# Side-chain swaps in an antibody against a tail fiber assembly protein

The target is a tail fiber assembly protein from Escherichia coli.

Target sequence: MNKFYKGSFYPKALKEVYISAGSWPENGVDVNDETMAIYTGVAPEGKTLGADKNGNPAWIDIPPLSAEQQIIQVESVARSP

Starting antibody Fv, numbered sequentially along each chain: VH: QVQLQESGPGLVAPSQSLSITCTVSGFSLTSSFINWVRQPPGKGLEWLGMIAQNGYTLYNSALKSRLSISKDNSKSQVFLKMNSLHTDDTARYYCARLTPNYGLYWGQGTTVTVSS VL: DIVLTQSPASLSASVGETVTITCRASGNAVDLVAWYQQKQGKSPQLLVYYARNLADGVPSRFSGSGSGTQYSLKINSLQPDDFGSYYCQHISAKSTFGGGTKLEIK

Computed backbone of the complex, before any changes:
């Protein structure tokens, strides 16, 4: 199973490495490949990846300034590579 | 501002050892996986191995007996060593950071030529 | 171990055309596919991660698509600066790369 923990996916394809590194999120929720494919895809308009109250992946509302809007406002918000 | 810079010997004789240093900036080695990849002249990309945040290593199975990856977190350096060089080991060698979104961010690479 | 078969190995196209490069995986890659552009003499640069998400600063004329065992990179309205080599990668513990596609522009 893949894991989802604190807004991030931990794919099972990398599980061996995460476990060996001591950073596999045992407290995360198990997600199947289909769920991971949905939520690592392009978000619906006005949404971004987050977690629901149970820690499952969910599309949540973007804050007032999205990442795209912050990039467009380069003079007011510094962008780094 | 994330940067990776490889530094290697340039020319090495067959049967000798290769040592390459990857110096990183703009991120911490305690929070990132570093991959090593090489590219022979005119050919494709070959994954060599990786080192995890805590120093766990994994290698390309075909090369495992000759490879060693290590790091020094305090110096922001990752090291690749390859023993028993052949002329087929001539390549450009890259270190690359695995990003949180699961792509590679590459250094400039360093060319190593194995020739007598 | 997932083997990636990338096609075509080389491709010639005119400025303004649309081209598509494909990457077939020997098993389900679960969208853990990245795409890279490598210009002559330079290091690879990330274009696409998670099969379809553009990396920062990549023009919107690039797009990734696919799922399961079949993935594609599409370049709309080809520009002279787009010539070079393109590689797909399956992200896993022991990552693998496609064989590459050399794109030549007239």
């Amino acid at each position: 199973m893949n894991k989802f923990y604190k807004g991030s996916f931990y794919p099972k394809a990398l599980k061996e490495v995460y476990i060996s590194a001591g950073s596999w999120p045992e407290n995360g929720v198990d997600v199947n490949d289909e769920t991971m494919a949905i939520y690592t895809g392009v978000a619906p308009e006005g949404k971004t990846l987050g977690a629901d109250k149970n820690g499952n992946p969910a599309w949540i509302d973007i804050p007032p300034l999205s990442a795209e809007q912050q990039i467009i406002q380069v003079e007011s918000v510094a962008r780094s590579p | 501002q994330v940067q990776l810079q490889e530094s290697g010997p340039g020319l090495v004789a067959p049967s000798q050892s290769l040592s390459i240093t990857c110096t990183v900036s703009g991120f911490s080695l305690t929070s990132s996986f570093i991959n090593w990849v090489r590219q022979p002249p005119g050919k494709g990309l070959e994954w060599l191995g990786m080192i995890a945040q805590n120093g766990y290593t994994l290698y390309n199975s075909a090369l495992k007996s000759r490879l060693s990856i290590s790091k020094d977190n305090s110096k922001s350096q990752v090291f690749l060593k390859m023993n028993s060089l052949h002329t087929d080991d001539t390549a450009r060698y890259y270190c690359a950071r695995l990003t949180p979104n699961y792509g590679l961010y590459w250094g400039q690479g360093t060319t190593v030529t194995v020739s007598s | 171990d997932i083997v990636l078969t990338q096609s075509p190995a080389s491709l010639s196209a005119s400025v303004g055309e649309t081209v598509t490069i494909t990457c077939r995986a020997s098993g389900n890659a679960v969208d853990l596919v990245a795409w890279y552009q490598q210009k002559q003499g330079k290091s690879p640069q990330l274009l696409v991660y998670y099969a379809r998400n553009l990396a920062d600063g990549v023009p919107s004329r690039f797009s990734g698509s696919g799922s399961g065992t079949q993935y594609s990179l599409k370049i709309n309205s080809l520009q002279p600066d787009d010539f070079g080599s393109y590689y797909c990668q399956h992200i896993s513990a022991k990552s693998t790369f496609g064989g590459g596609t050399k794109l030549e522009i007239k």

Every structure and binding outcome here is a computational prediction, and none comes from an assay.

## The light chain loops and heavy CDR3

The first mutant, light Y50E, replaces a tyrosine that rests against target T40. The prediction is that binding goes down. The mutant has no reliable pose, but a charged carboxylate is probably a poor substitute for a ring covering threonine.

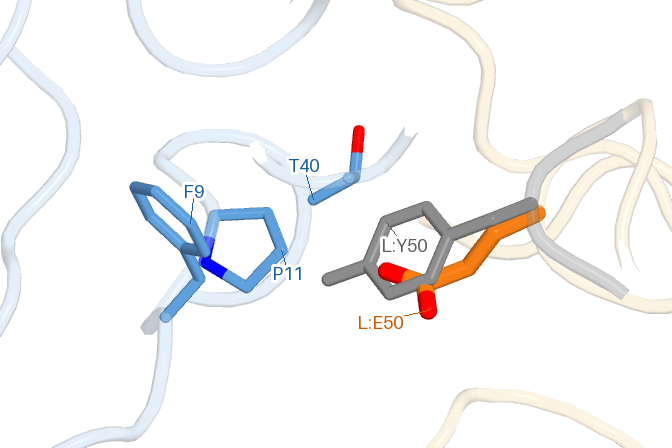
Light Y50E is overlaid on the earlier pose near target F9, P11 and T40, with the old side chain gray, the new one orange and target residues blue. Only one of the repeated predictions is pictured each time, with dashes for its possible hydrogen bonds; the text counts only contacts that most of the models share.

Next, heavy Y102I comes with light D31E. The tyrosine lies against target P11, L14 and Y18 and hydrogen-bonds to Y18 and the F9 backbone, while the aspartate grazes target A37. Under these swaps, the interface is expected to weaken. The pose is uncertain and the effects cannot be separated, though isoleucine lacks both ring and hydroxyl.

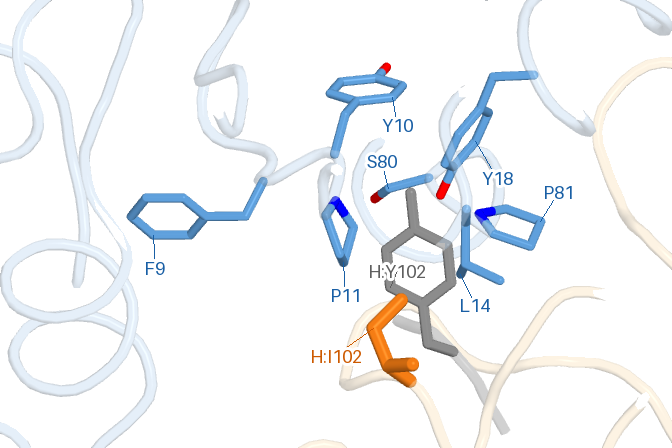
Heavy Y102I is shown with target F9, P11, L14 and Y18.

Light N53R changes an asparagine that hydrogen-bonds to the backbone of target T40. Predicted binding surpasses that of the start, so this mutant becomes the working design. The arginine lies along target T40 and G41 and bonds to the G41 backbone, suggesting that its reach suits this loop. The pose also shifts: heavy A52 meets target A21, and light A93 trades a backbone bond with target A13 for contact with target V17.

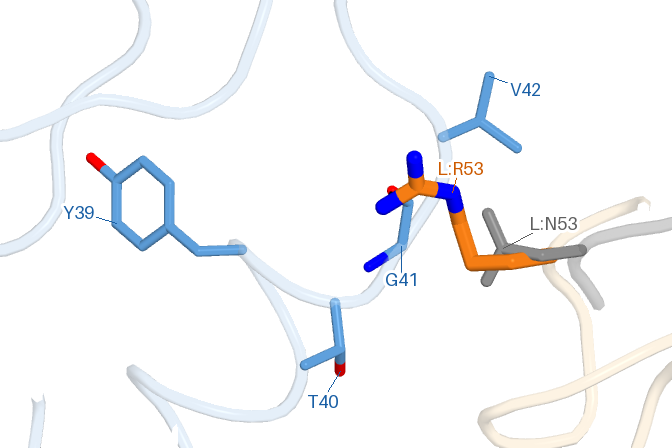
Light N53R is shown with target Y39, T40, G41 and V42.

Light R53V then swaps out that arginine beside target T40 and G41. Here the computed call is binding sharply down, and the arginine stays. No dependable pose emerges; valine is presumably too short, and its side chain cannot hydrogen-bond.

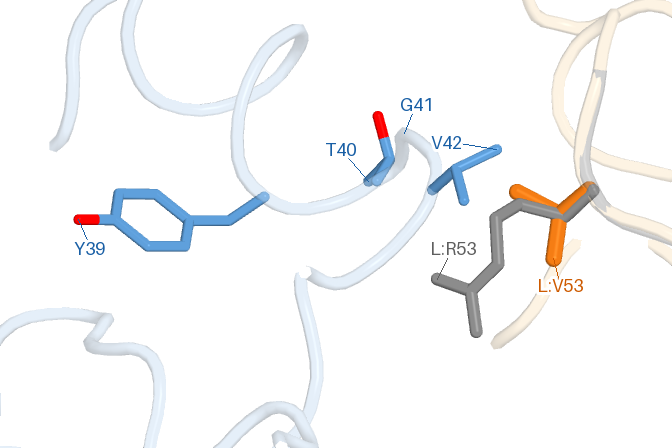
Light R53V is overlaid on the earlier pose near target T40 and G41.

## Around target Y18 and G41

Heavy F33Y adds a hydroxyl to a ring nestled against target V17, Y18 and A21. The modelled interface becomes much weaker. The pose is unresolved, but this largely nonpolar helix face may offer the hydroxyl neither room nor a partner.

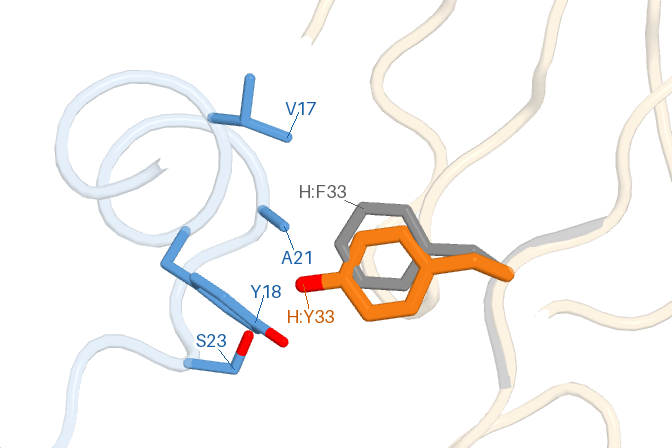
Heavy F33Y is overlaid on the earlier pose near target V17, Y18 and A21.

Heavy F33Q removes the same ring, while light D31F replaces the aspartate at the edge of target A37. Predicted binding resembles that of the working design, and the pair is not kept. The glutamine only brushes target V17, and the heavy A52 and light A93 contacts gained earlier disappear. Meanwhile, light F31 settles against target A37, light R52 bonds to that residue's backbone, and heavy Y56 bonds to target E16. Gains and losses may cancel.

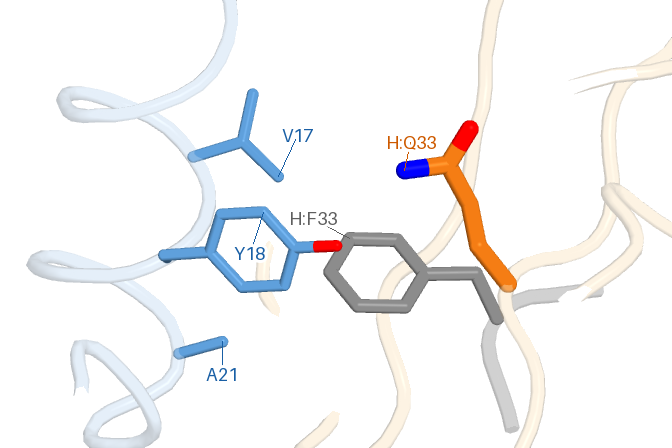
Heavy F33Q is shown with target V17, Y18 and A21.

Heavy Y102R replaces the tyrosine touching target F9, P11, L14 and Y18. The forecast is a steep drop in binding. No pose can be trusted, but a flexible, charged chain seems ill suited to a patch where tyrosine both covers nonpolar surface and makes hydrogen bonds.

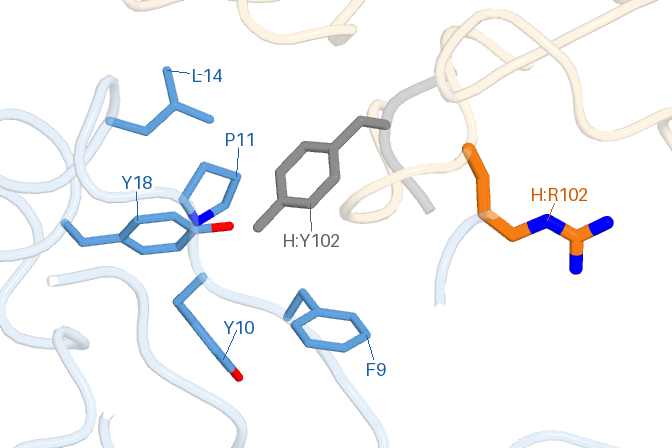
Heavy Y102R is overlaid on the earlier pose near target P11, L14 and Y18.

Light R52E reverses the charge of a residue leaning on target G41. The interface is predicted to become far weaker, with no settled pose. The target is acidic overall, so repulsion may contribute, as may the shorter reach.

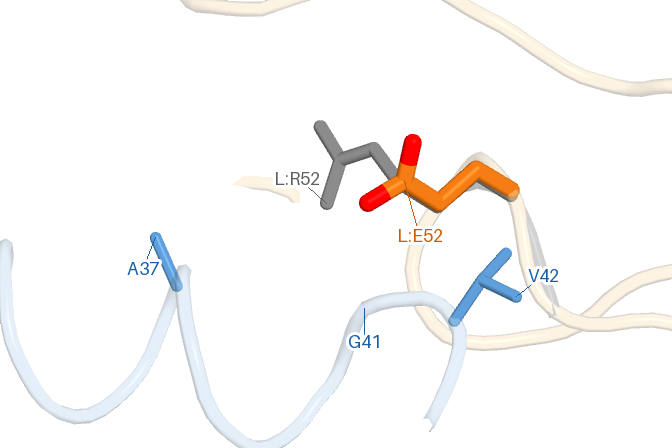
Light R52E is overlaid on the earlier pose near target A37, G41 and V42.

Heavy Y102L and light R52P together replace the tyrosine by target Y18 and the arginine by target G41. Computed binding trails the working design badly, and the placement is unclear. Either swap could be responsible: leucine has no hydroxyl, and proline may distort its loop.

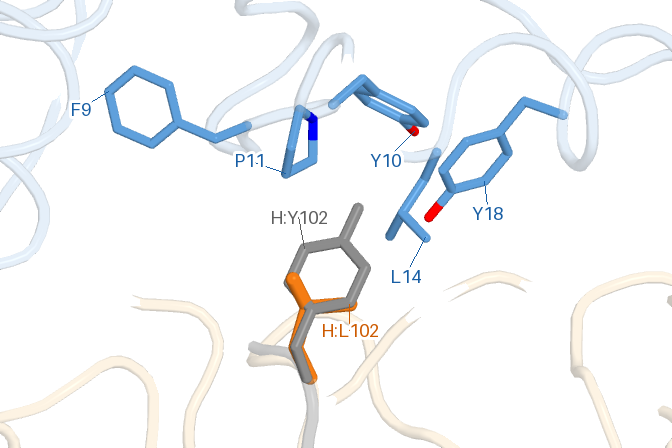
Heavy Y102L is overlaid on the earlier pose near target P11, L14 and Y18.

## Light CDR1

Light L32R changes a leucine that sits against target P11 and L14. The prediction has binding down by a wide margin. No clear pose results, but burying a charge against two nonpolar side chains is likely costly.

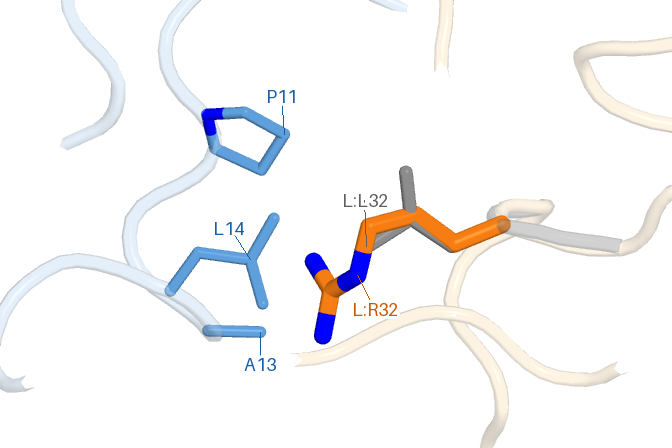
Light L32R is overlaid on the earlier pose near target P11, A13 and L14.

Light L32F offers target P11 and L14 an aromatic ring in place of that leucine. Under this swap, the modelled interface is again much weaker and the pose undetermined. Being hydrophobic is apparently not enough, and leucine's branched shape may matter.

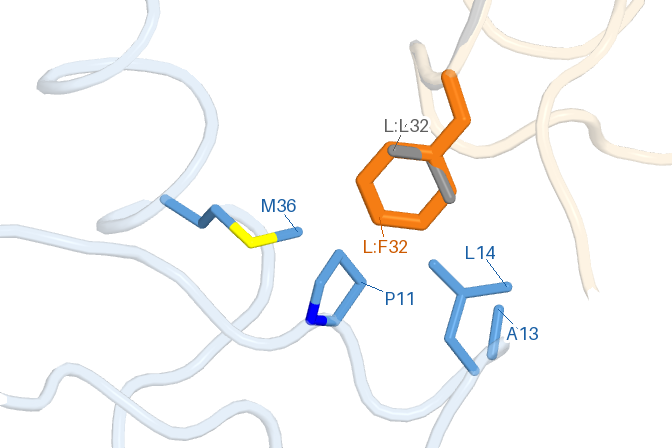
Light L32F is overlaid on the earlier pose near target P11, L14 and M36.

Light D31F now appears alone, replacing the aspartate that skims target A37. Predicted binding far surpasses that of the working design, and the swap is carried forward. The ring presses on target A37, while light R52 gains hydrogen bonds to target T40 and the A37 backbone. Covering alanine's methyl group and shedding a negative charge plausibly both help. Since the same swap brings no net gain alongside heavy F33Q, that glutamine appears to be costly.

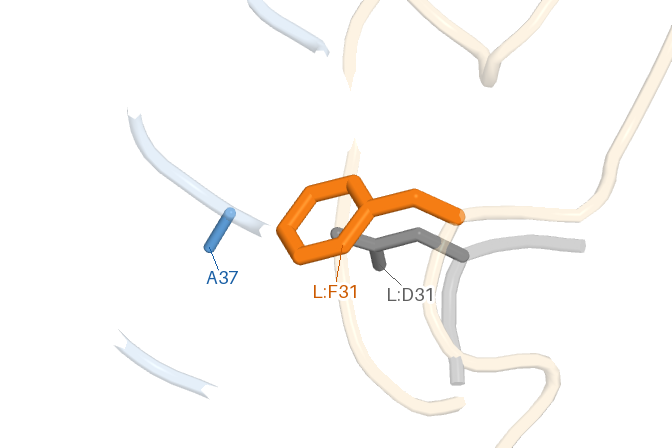
Light D31F is shown with target A37.

## Heavy CDR2 and its neighbors

Heavy N54F replaces an asparagine that contacts target A21 and hydrogen-bonds to the backbone of target S20 and A21. The computed call is binding down. The phenylalanine hardly reaches target A21, and its inability to make those bonds probably explains the loss.

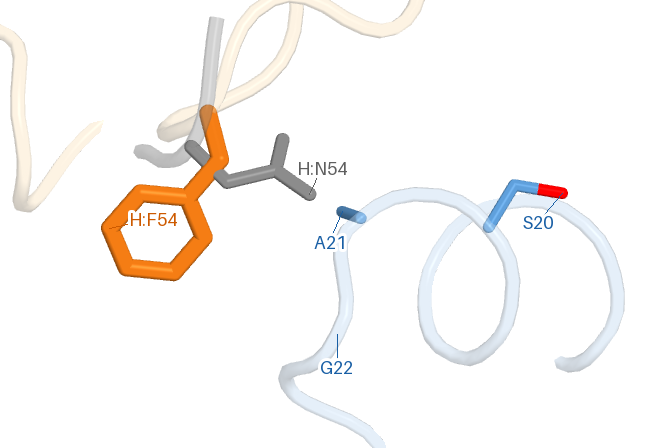
Heavy N54F is shown with target S20, A21 and G22.

Heavy N54S shortens that same asparagine, while light L32K replaces the leucine on target P11 and L14. The interface is expected to become far weaker, and no convincing pose appears. Serine may fall short of the backbone and lysine may bring charge to a nonpolar spot, but neither is tested alone.

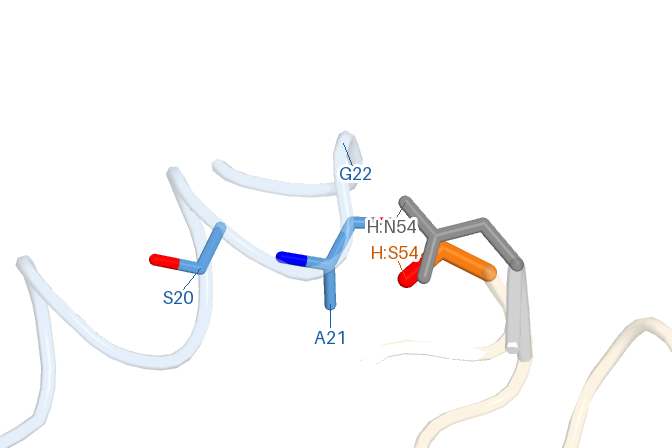
Heavy N54S is overlaid on the earlier pose near target S20, A21 and G22.

Heavy Q53G and heavy P100R alter two peripheral residues: the glutamine brushes target A21 and S23, and the proline brushes target S8. Modelled binding surpasses that of the working design, so both swaps stay. The glycine makes no lasting contact and the arginine only grazes target S8. The contacts do not explain the gain, and neither swap can take sole credit.

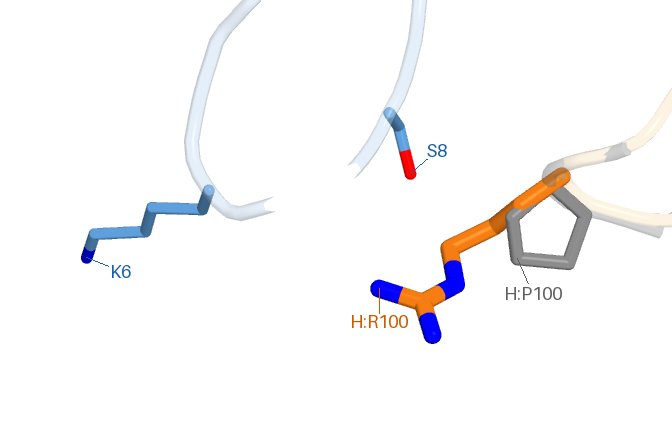
Heavy P100R is shown with target K6 and S8.

## The light chain at target T40 and P11

Light R52H replaces the arginine now bonded to target T40 and the A37 backbone. The prediction is that binding falls. Histidine makes only glancing contact with target G41 and V42, probably because it is too short to reach arginine's partners.

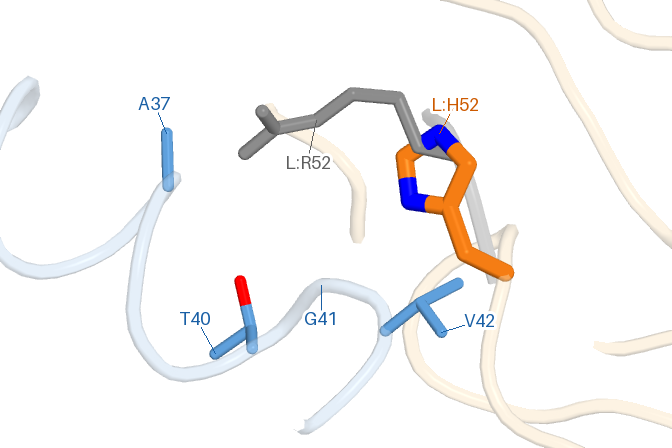
Light R52H is shown with target A37, T40, G41 and V42.

Light L32W puts tryptophan where leucine meets target P11 and L14. The computed interface becomes weaker. The indole hydrogen-bonds to target N2 and spreads over target F9, Y10, P11 and M36, but the pose shifts. Heavy M50 and Y56 gain contact with target V17, and heavy Y56 bonds to target E16, while heavy F33, A52 and N54 each lose an interaction with target A21. The bulky ring may win its local contacts at the expense of the heavy chain's fit.

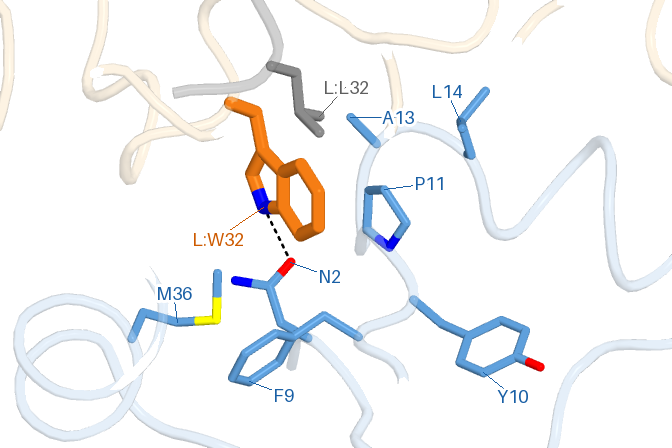
Light L32W is shown with target N2, F9, Y10, P11 and M36.

Light R52Y exchanges the arginine bonded to target A37 and T40 for tyrosine. Predicted binding trails the working design by a long way. The ring merely skims target G41 and V42, suggesting that a rigid aromatic cannot reproduce arginine's hydrogen bonds.

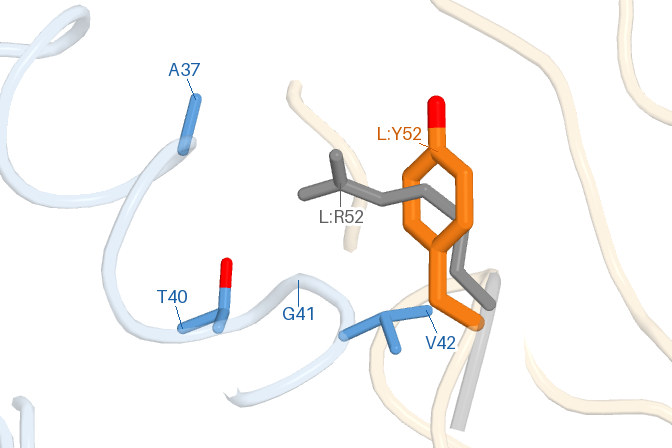
Light R52Y is shown with target A37, T40, G41 and V42.

## The whole interface

The best design carries light D31F and N53R with heavy Q53G and P100R. Its interface is confidently modelled, and its predicted binding is far better than the start's.

Final sequence: VH: QVQLQESGPGLVAPSQSLSITCTVSGFSLTSSFINWVRQPPGKGLEWLGMIAGNGYTLYNSALKSRLSISKDNSKSQVFLKMNSLHTDDTARYYCARLTRNYGLYWGQGTTVTVSS VL: DIVLTQSPASLSASVGETVTITCRASGNAVFLVAWYQQKQGKSPQLLVYYARRLADGVPSRFSGSGSGTQYSLKINSLQPDDFGSYYCQHISAKSTFGGGTKLEIK

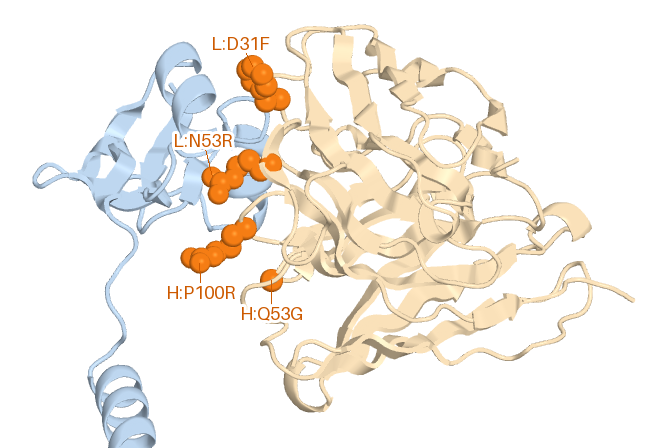
The final complex shows the target in pale blue and the binder in pale orange, with side chains that differ from the start as orange spheres.

On the target's nonpolar patch, the predictions favor closely matched shapes: tyrosine at heavy 102 to cover target P11, L14 and Y18 while hydrogen-bonding, leucine beside it at light 32, and phenylalanine at heavy 33 against target V17, Y18 and A21. Asparagine at heavy 54 suits the exposed backbone at that helix's end. Glycine at heavy 53 and arginine at heavy 100 are favored as a pair, for unclear reasons.

Along target A37 to G41, the predictions favor aromatic rings at light 31 and 50 to cover small side chains, and arginines at light 52 and 53 for reach and hydrogen bonding. They argue against acidic residues along this stretch, charges on the nonpolar patch, a hydroxyl on the ring at heavy 33, and aromatic bulk at light 32, even when that bulk adds contacts.